# Reading the interface between a minibinder and a rhodanese domain

The starting design is a 69-residue minibinder that lays its second helix against a rhodanese domain-containing protein from Cyanophyceae.

Target sequence: MSLKPIDPAFSEITVEALRYYLQTQSAAGIQLLDVREPQEVEIAHLEGFENWPLSQFPQWSDTLSTRLDPHAETIVICHHGMRSAQMCQWLVQQGFTQVKNLVGGIDAYSLRVDPTIPRY

Starting design: MTTEELKELREYVKRKLKRTKKILKEMQEGIYKHASITDEVLAAFEIAMLEEELEDIEEELEKRKEEAQ

A model of the two together, with the target as the first chain:
Amino acid sequence: MSLKPIDPAFSEITVEALRYYLQTQSAAGIQLLDVREPQEVEIAHLEGFENWPLSQFPQWSDTLSTRLDPHAETIVICHHGMRSAQMCQWLVQQGFTQVKNLVGGIDAYSLRVDPTIPRY
Amino acid sequence: MTTEELKELREYVKRKLKRTKKILKEMQEGIYKHASITDEVLAAFEIAMLEEELEDIEEELEKRKEEAQ
């Protein structure tokens, strides 16, 4: 019988808390990752987020340790929060120590924080 | 895409999701002797992508049902 980690190995962040970070320059030093596909980013995006499309994981996964600091706070988003939750789990397995998933994704951000961001 | 085409896509995504979940479980149980940890990660990511695709489809179908009323 193998022992499996019990969730959560990462935290959750609300869209209201993310808004606060972005508005107060508290995002300095925070790694902001968007794992949506590029065509989704063309429709709607949050400034400051770097796109790391999940479908391209084999292309970018080897560069992770040279591009990201595993001890810096890292916030991951996708459309609804499911893809980003899976990414968060993987980042914890890679030794990231401050990983947060945006609950409800950019869709919730559009609904509750910034209605100028298109929903799709 | 027509509503009928969207319903067909929903069923395709559901089947693929079920198959991919089964494959991941079998990888974790050691059934595939050539599967690597990278293969497990890719399967888990595909499952999450399919789950969000299914949610998007269900939301669009519900929206169309409401607009037809």
């Amino acid at each position: 019988m193998s022992l499996k980690p019990i969730d959560p190995a990462f935290s959750e962040i609300t869209v209201e808390a993310l808004r606060y970070y972005l508005q107060t320059q508290s995002a300095a030093g925070i790694q902001l990752l968007d794992v949506r596909e590029p065509q989704e980013v063309e429709i709607a995006h949050l400034e400051g987020f770097e796109n790391w499309p999940l479908s391209q994981f084999p292309q970018w996964s080897d560069t992770l340790s040279t591009r990201l600091d595993p001890h810096a706070e890292t916030i991951v988003i996708c459309h609804h929060g499911m893809r980003s939750a899976q990414m968060c789990q993987w980042l914890v397995q890679q030794g990231f120590t401050q990983v947060k998933n945006l609950v409800g994704g950019i869709d919730a951000y559009s609904l509750r924080v910034d209605p100028t961001i298109p929903r799709y | 895409m027509t509503t009928e085409e969207l319903k067909e896509l929903r069923e395709y995504v559901k089947r693929k999701l079920k198959r991919t979940k089964k494959i991941l479980k079998e990888m974790q149980e050691g059934i595939y002797k050539h599967a690597s940890i990278t293969d497990e990660v890719l399967a888990a990511f595909e499952i999450a992508m399919l789950e969000e695709e299914l949610e998007d489809i269900e939301e669009e179908l519900e929206k169309r049902k409401e607009e037809a009323q």

At one end of the contact, binder Val41, Leu42 and Phe45 cover a hydrophobic patch that includes target Leu54, Phe57 and Trp90. In the middle, binder Ala48 and Met49 rest against target Arg83. Further along, binder Glu52, Glu55 and Asp56 meet the target stretch from His79 to Arg83, where a loop runs into a helix.

Every structure and binding effect here is computed by a model that predicts complexes and scores their interfaces; none is measured. Mutations are always in the binder, and each mutant is compared with the current lead, initially the starting design.

## 1. Glu55Ile

What happens when a charged side chain beside target His80 and Met82 becomes hydrophobic?

Prediction: Glu55Ile is expected to help greatly, and this mutant becomes the current lead. Isoleucine touches the same two target residues as glutamate did, but probably suits the ring and the nonpolar methionine better. Elsewhere, binder Glu51 now reaches target Met82, and binder Glu59 comes near the similarly charged target Asp107.

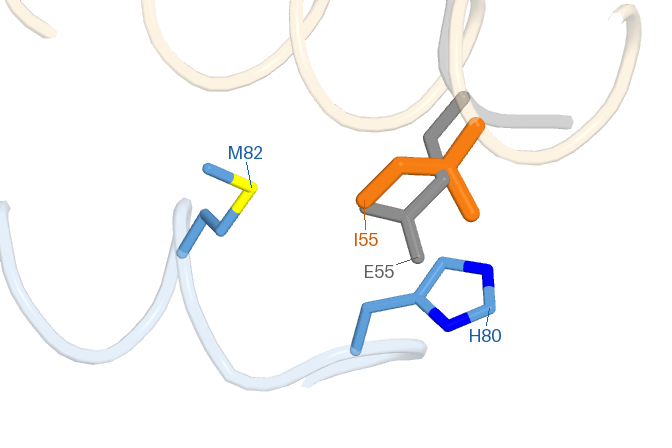
Glu55Ile beside target His80 and Met82, with the old side chain gray, the new one orange and target residues blue. Dashes in these pictures mark polar contacts in a single prediction; the text counts only contacts that most of the models share.

## 2. Met49His

How does histidine compare with methionine against target Arg83?

Prediction: Met49His is superior by the score and joins Ile55 in the current lead. Histidine keeps the packing against the arginine and adds a hydrogen bond to it, a plausible source of the gain. Binder Thr38 also meets target Phe57, and binder Glu59 forms a salt bridge with target Arg119.

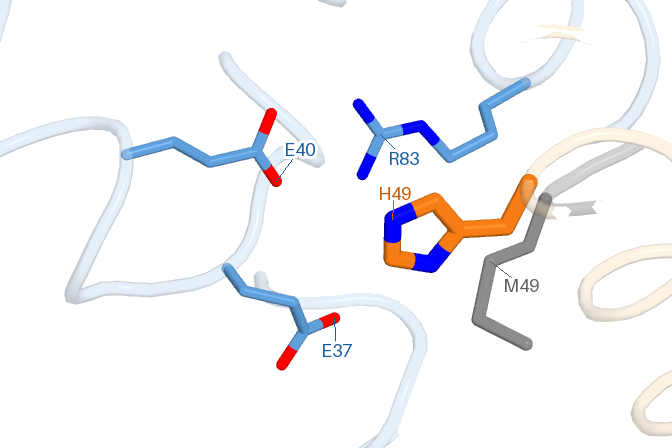
Met49His with target Glu37, Glu40 and Arg83.

## 3. Ala44Lys

Does a longer side chain near target Gln86 matter?

Prediction: Ala44Lys makes little difference and is not kept. Alanine only grazes the glutamine, whereas lysine lies against it, so added contact does not automatically improve a design.

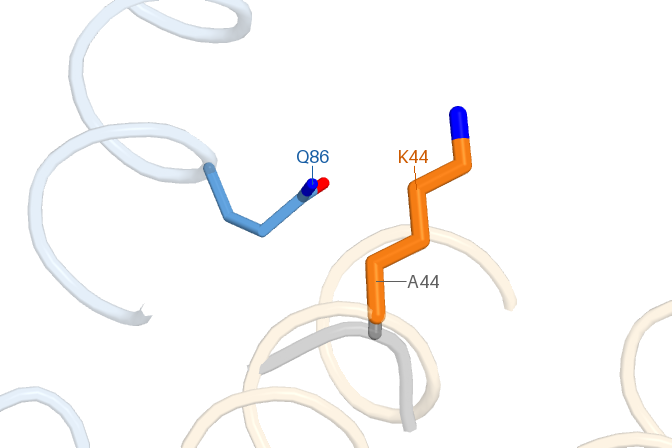
Ala44Lys beside target Gln86.

## 4. Glu66Lys

What does reversing a charge near the binder's C-terminus do?

Prediction: Glu66Lys scores about level with the current lead, which stays. Neither side chain makes lasting contact with the target, which likely explains the indifference.

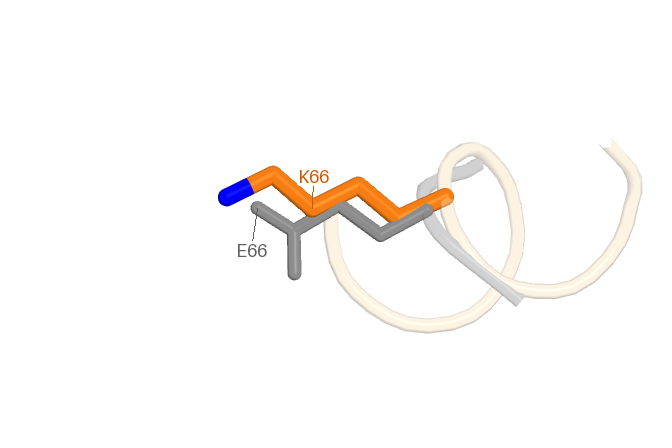
Glu66Lys, with no target residue close enough to draw.

## 5. Lys63Arg

And what of exchanging one positive side chain for another?

Prediction: Lys63Arg is expected neither to help nor to hurt, and is set aside. Arginine offers more hydrogen-bond donors, but like lysine it finds no consistent partner on the target.

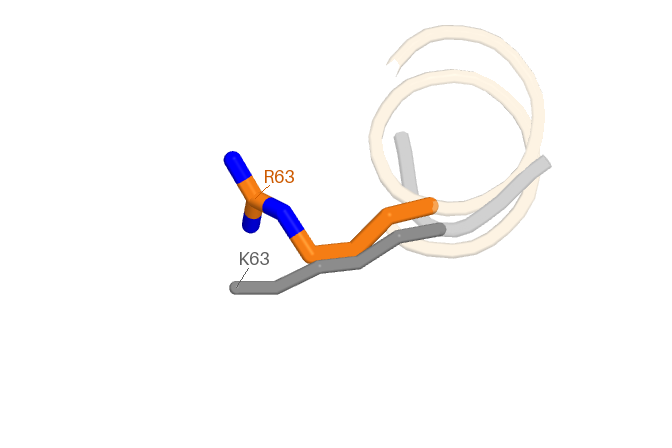
Lys63Arg, with no target residue in drawing range.

## 6. Glu51Ile

How does isoleucine fare in place of another glutamate next to target Met82?

Prediction: Glu51Ile is inferior by the score, so glutamate stays. Both residues lean on the methionine, and the contacts do not explain the loss. A substitution favored at binder position 55 need not transfer one helical turn away.

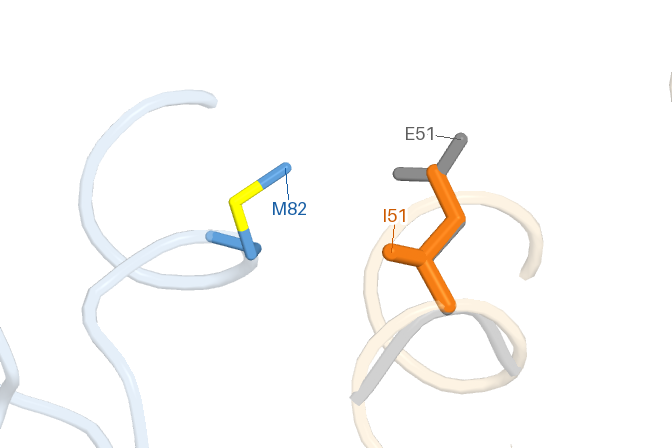
Glu51Ile beside target Met82.

## 7. Phe45Ile

What follows when an aromatic ring on the hydrophobic patch gives way to a branched side chain?

Prediction: Phe45Ile is expected to hurt and is dropped. Phenylalanine spans target Leu54, Phe57, Gln86 and Met87, while isoleucine reaches only Leu54 and Phe57, probably leaving the site underfilled. Binder Thr38 also loses target Phe57, and binder His49 loses its hydrogen bond to target Arg83.

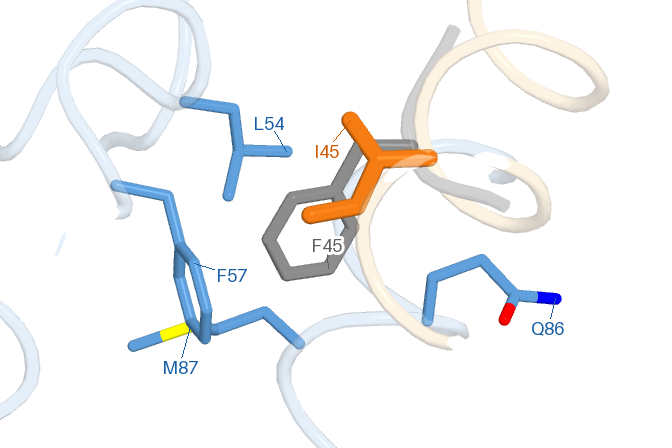
Phe45Ile among target Leu54, Phe57, Gln86 and Met87.

## 8. Glu51Leu

Does leucine, closer to glutamate in shape, suit binder position 51?

Prediction: By the score, Glu51Leu is far inferior to the current lead. Glutamate rests on target Met82, but the mutant cannot be placed reliably on the target, leaving no new contacts to interpret.

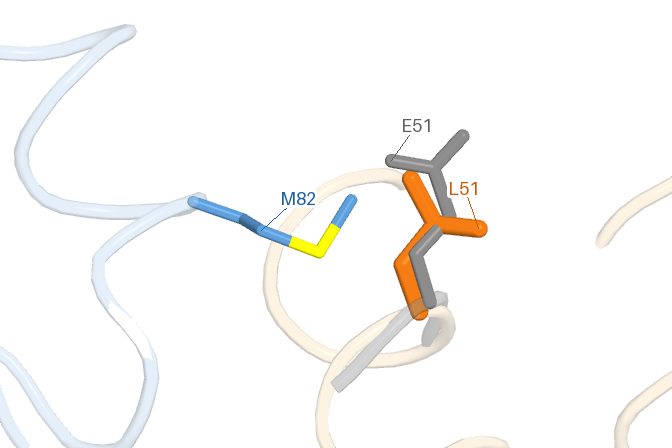
Glu51Leu overlaid on the current lead's pose, beside target Met82.

## 9. Ala48Ser

What does adding a hydroxyl in the middle of the interface do?

Prediction: Ala48Ser leaves the score essentially unchanged, and alanine is retained. Alanine touches target Met82 and Arg83, while serine touches Arg83 and Gln86. The salt bridge from binder Glu59 to target Arg119 disappears, suggesting that it contributes little.

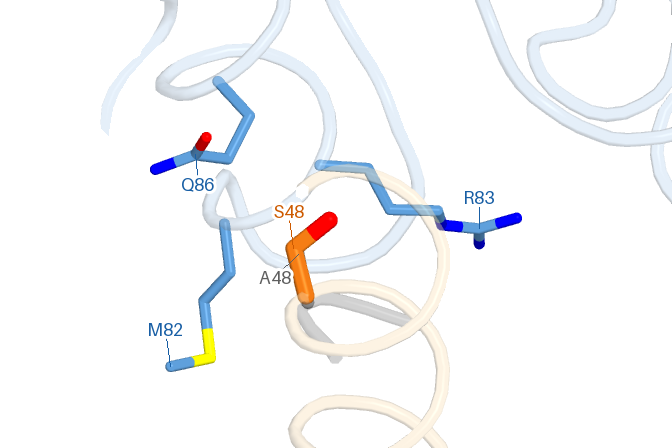
Ala48Ser with target Met82, Arg83 and Gln86.

## 10. Phe45Trp

How does the hydrophobic patch respond to a larger ring?

Prediction: Phe45Trp is expected to hurt badly, so phenylalanine remains. Its broad contact gives way to a complex with no dependable arrangement. Tryptophan may be too bulky for a site that isoleucine seems too small to fill.

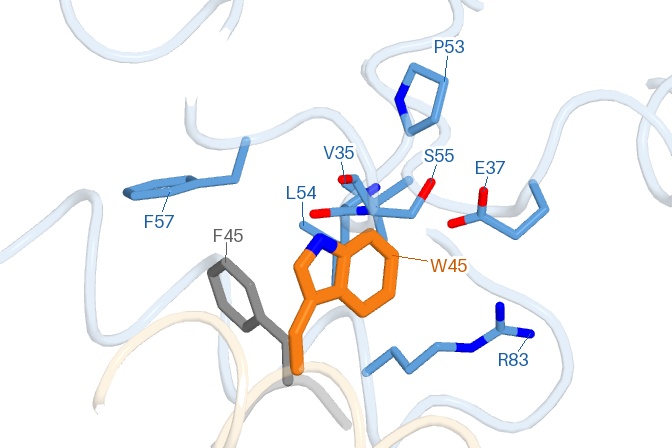
Phe45Trp overlaid on the current lead's pose, with target residues including Leu54, Phe57 and Arg83.

## 11. Glu52Arg

What if the charge facing the target's loop is reversed?

Prediction: Glu52Arg is far inferior by the score and is discarded. Glutamate hydrogen-bonds to the backbone of target His80, Gly81, Met82 and Arg83, and forms a salt bridge with Arg83. With arginine, the binder's placement becomes uncertain, probably because a positive group cannot accept bonds from backbone NH groups and repels the target's arginine.

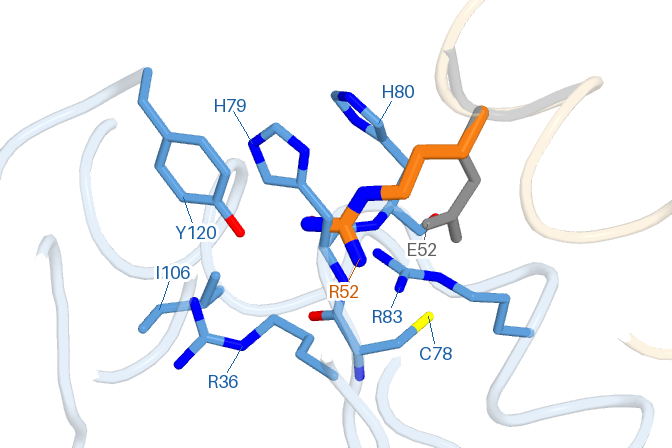
Glu52Arg overlaid on the current lead's pose, with target residues including Cys78, His79, His80 and Arg83.

## 12. Glu51Ala

What comes of trimming binder position 51 to a methyl group?

Prediction: Glu51Ala is expected to hurt severely and is not adopted. Alanine hardly reaches target Met82, and binder Glu59 loses its salt bridge to target Arg119, though Ala48Ser tolerates that loss. Since isoleucine and leucine also fall short, glutamate's charge or polarity may matter in a way the contacts do not show.

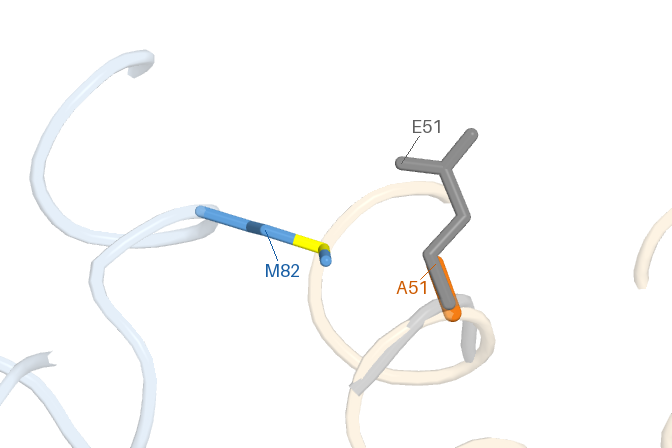
Glu51Ala beside target Met82.

## 13. Ala48Leu

How does a larger hydrophobic residue fare at the center of the interface?

Prediction: Ala48Leu proves much inferior by the score, and alanine stays. Leucine touches target Arg83 and Gln86, as serine does, but distant contacts shift. Binder Val41 loses target Trp90, while binder Thr38 and Leu42 leave target Phe57 and gain target Pro58 and Ser55, respectively. The extra bulk seems to displace the helix.

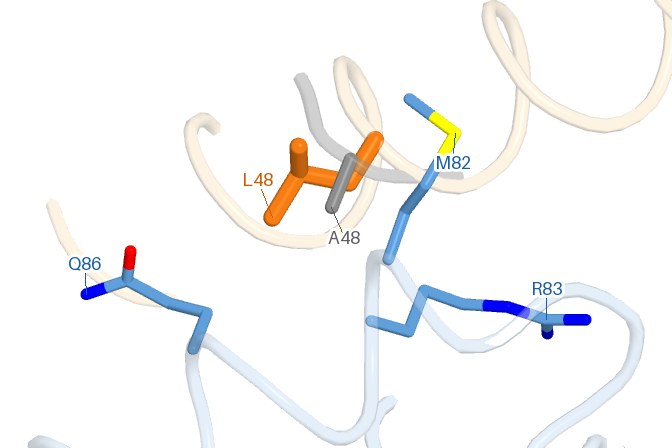
Ala48Leu with target Met82, Arg83 and Gln86.

## 14. Val41Arg

Can arginine stand in for valine against the target's aromatic rings?

Prediction: Val41Arg is expected to hurt greatly and is left behind. Valine nestles against target Phe57 and Trp90, whereas the mutant has no convincing docked position. Arginine can stack on aromatic rings, but this spot appears to prefer something compact and nonpolar.

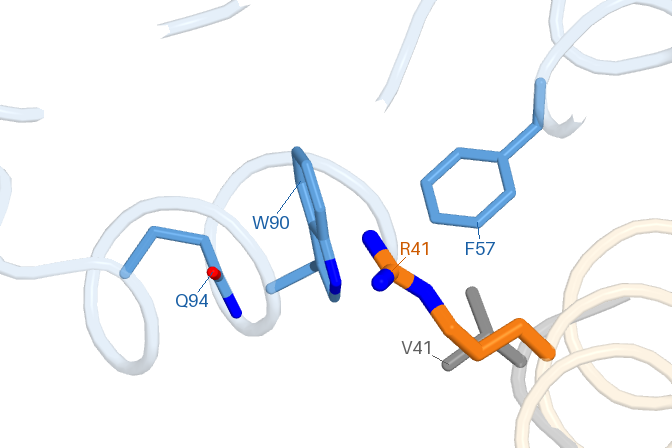
Val41Arg overlaid on the current lead's pose, near target Phe57, Trp90 and Gln94.

## 15. Leu42Met

What does a more flexible hydrophobic side chain do next door?

Prediction: Leu42Met is roughly equivalent by the score, so the current lead stands. Methionine preserves leucine's contacts with target Phe57 and Pro58 and adds target Ser55. Either residue apparently covers this surface adequately.

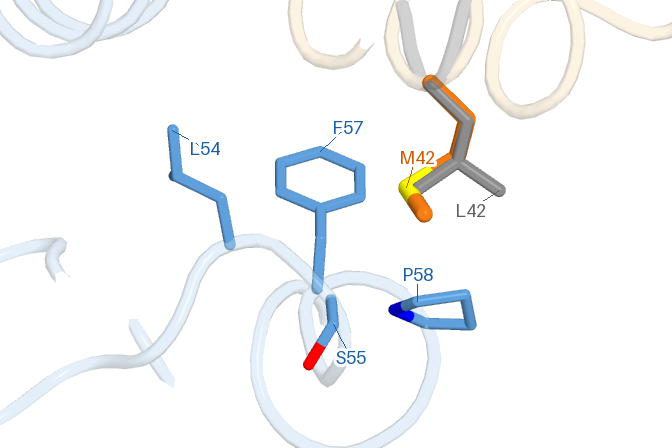
Leu42Met with target Leu54, Ser55, Phe57 and Pro58.

## 16. Glu52Tyr

Could tyrosine's hydroxyl take over the hydrogen bonds to the target's loop?

Prediction: Glu52Tyr is far inferior by the score, and glutamate is kept. No trustworthy binding arrangement emerges. A bulky, neutral phenol is unlikely to reproduce the carboxylate's backbone bonds, and it cannot form the salt bridge with target Arg83.

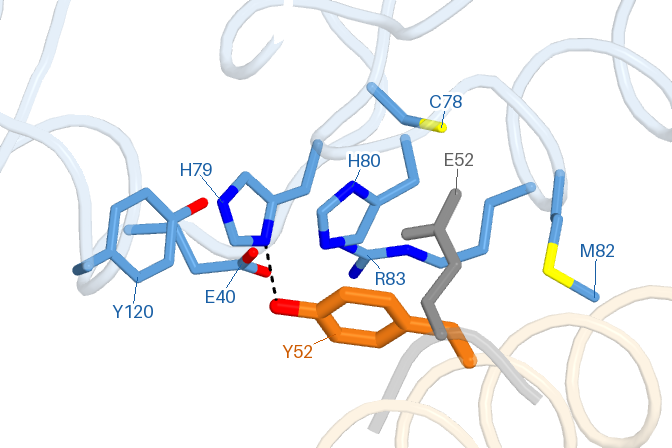
Glu52Tyr with target residues including His79, His80, Met82 and Arg83.

## 17. Glu52Ile

What about hydrophobic packing at the same position?

Prediction: Glu52Ile is expected to hurt heavily and is not carried forward. Glutamate both packs against and bonds to the target's His80 to Arg83 stretch, while the isoleucine mutant finds no reliable placement. All three replacements lack the carboxylate, which points to that group as the key feature.

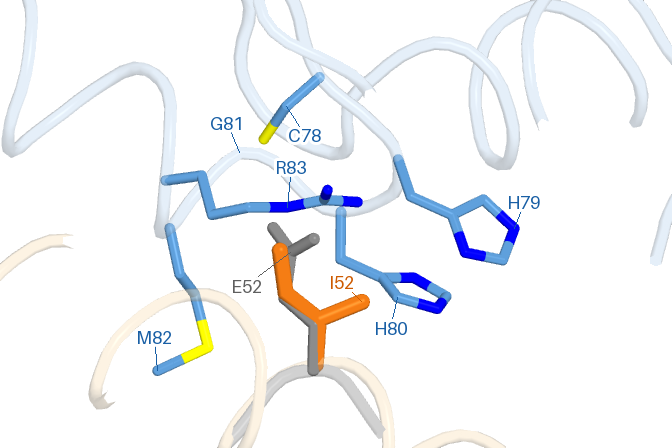
Glu52Ile overlaid on the current lead's pose, beside target Cys78 through Arg83.

## What this target wants from a binder

The best design carries Glu55Ile and Met49His. It is far superior to the start by the score, and its interface is predicted with confidence.

Final design: MTTEELKELREYVKRKLKRTKKILKEMQEGIYKHASITDEVLAAFEIAHLEEELIDIEEELEKRKEEAQ

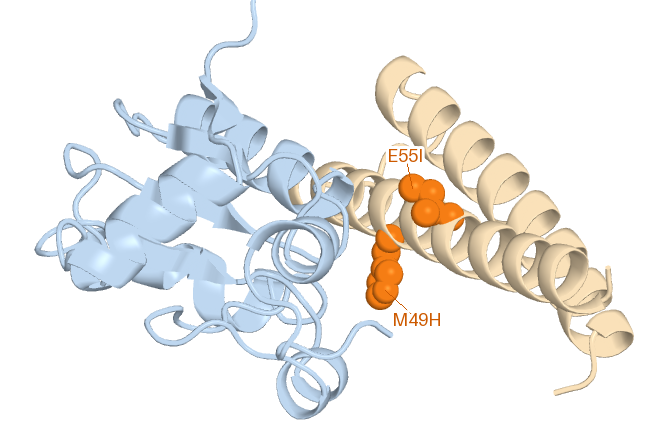
The final complex, with the target pale blue, the binder pale orange, and binder His49 and Ile55 as orange spheres.

The predictions favor a helix anchored by binder Glu52, whose carboxylate engages the target backbone from His80 to Arg83 and pairs with Arg83. Around it, they favor hydrophobic Ile55 against target His80, hydrogen-bonding His49 against target Arg83, and Glu51 beside target Met82. Binder Asp56 hydrogen-bonds to target His79 and His80, though no mutant tests it.

On the target's hydrophobic patch, the preferred binder residues are compact Val41, leucine or methionine at 42, and a ring of phenylalanine's size at 45. Between patch and loop, binder position 48 is best kept small, as alanine or serine.

The predictions argue against replacing binder Glu52, making position 51 nonpolar, resizing Phe45, adding bulk at 48 or putting arginine at 41. The mutations tried at binder positions 44, 63 and 66 are expected to matter little.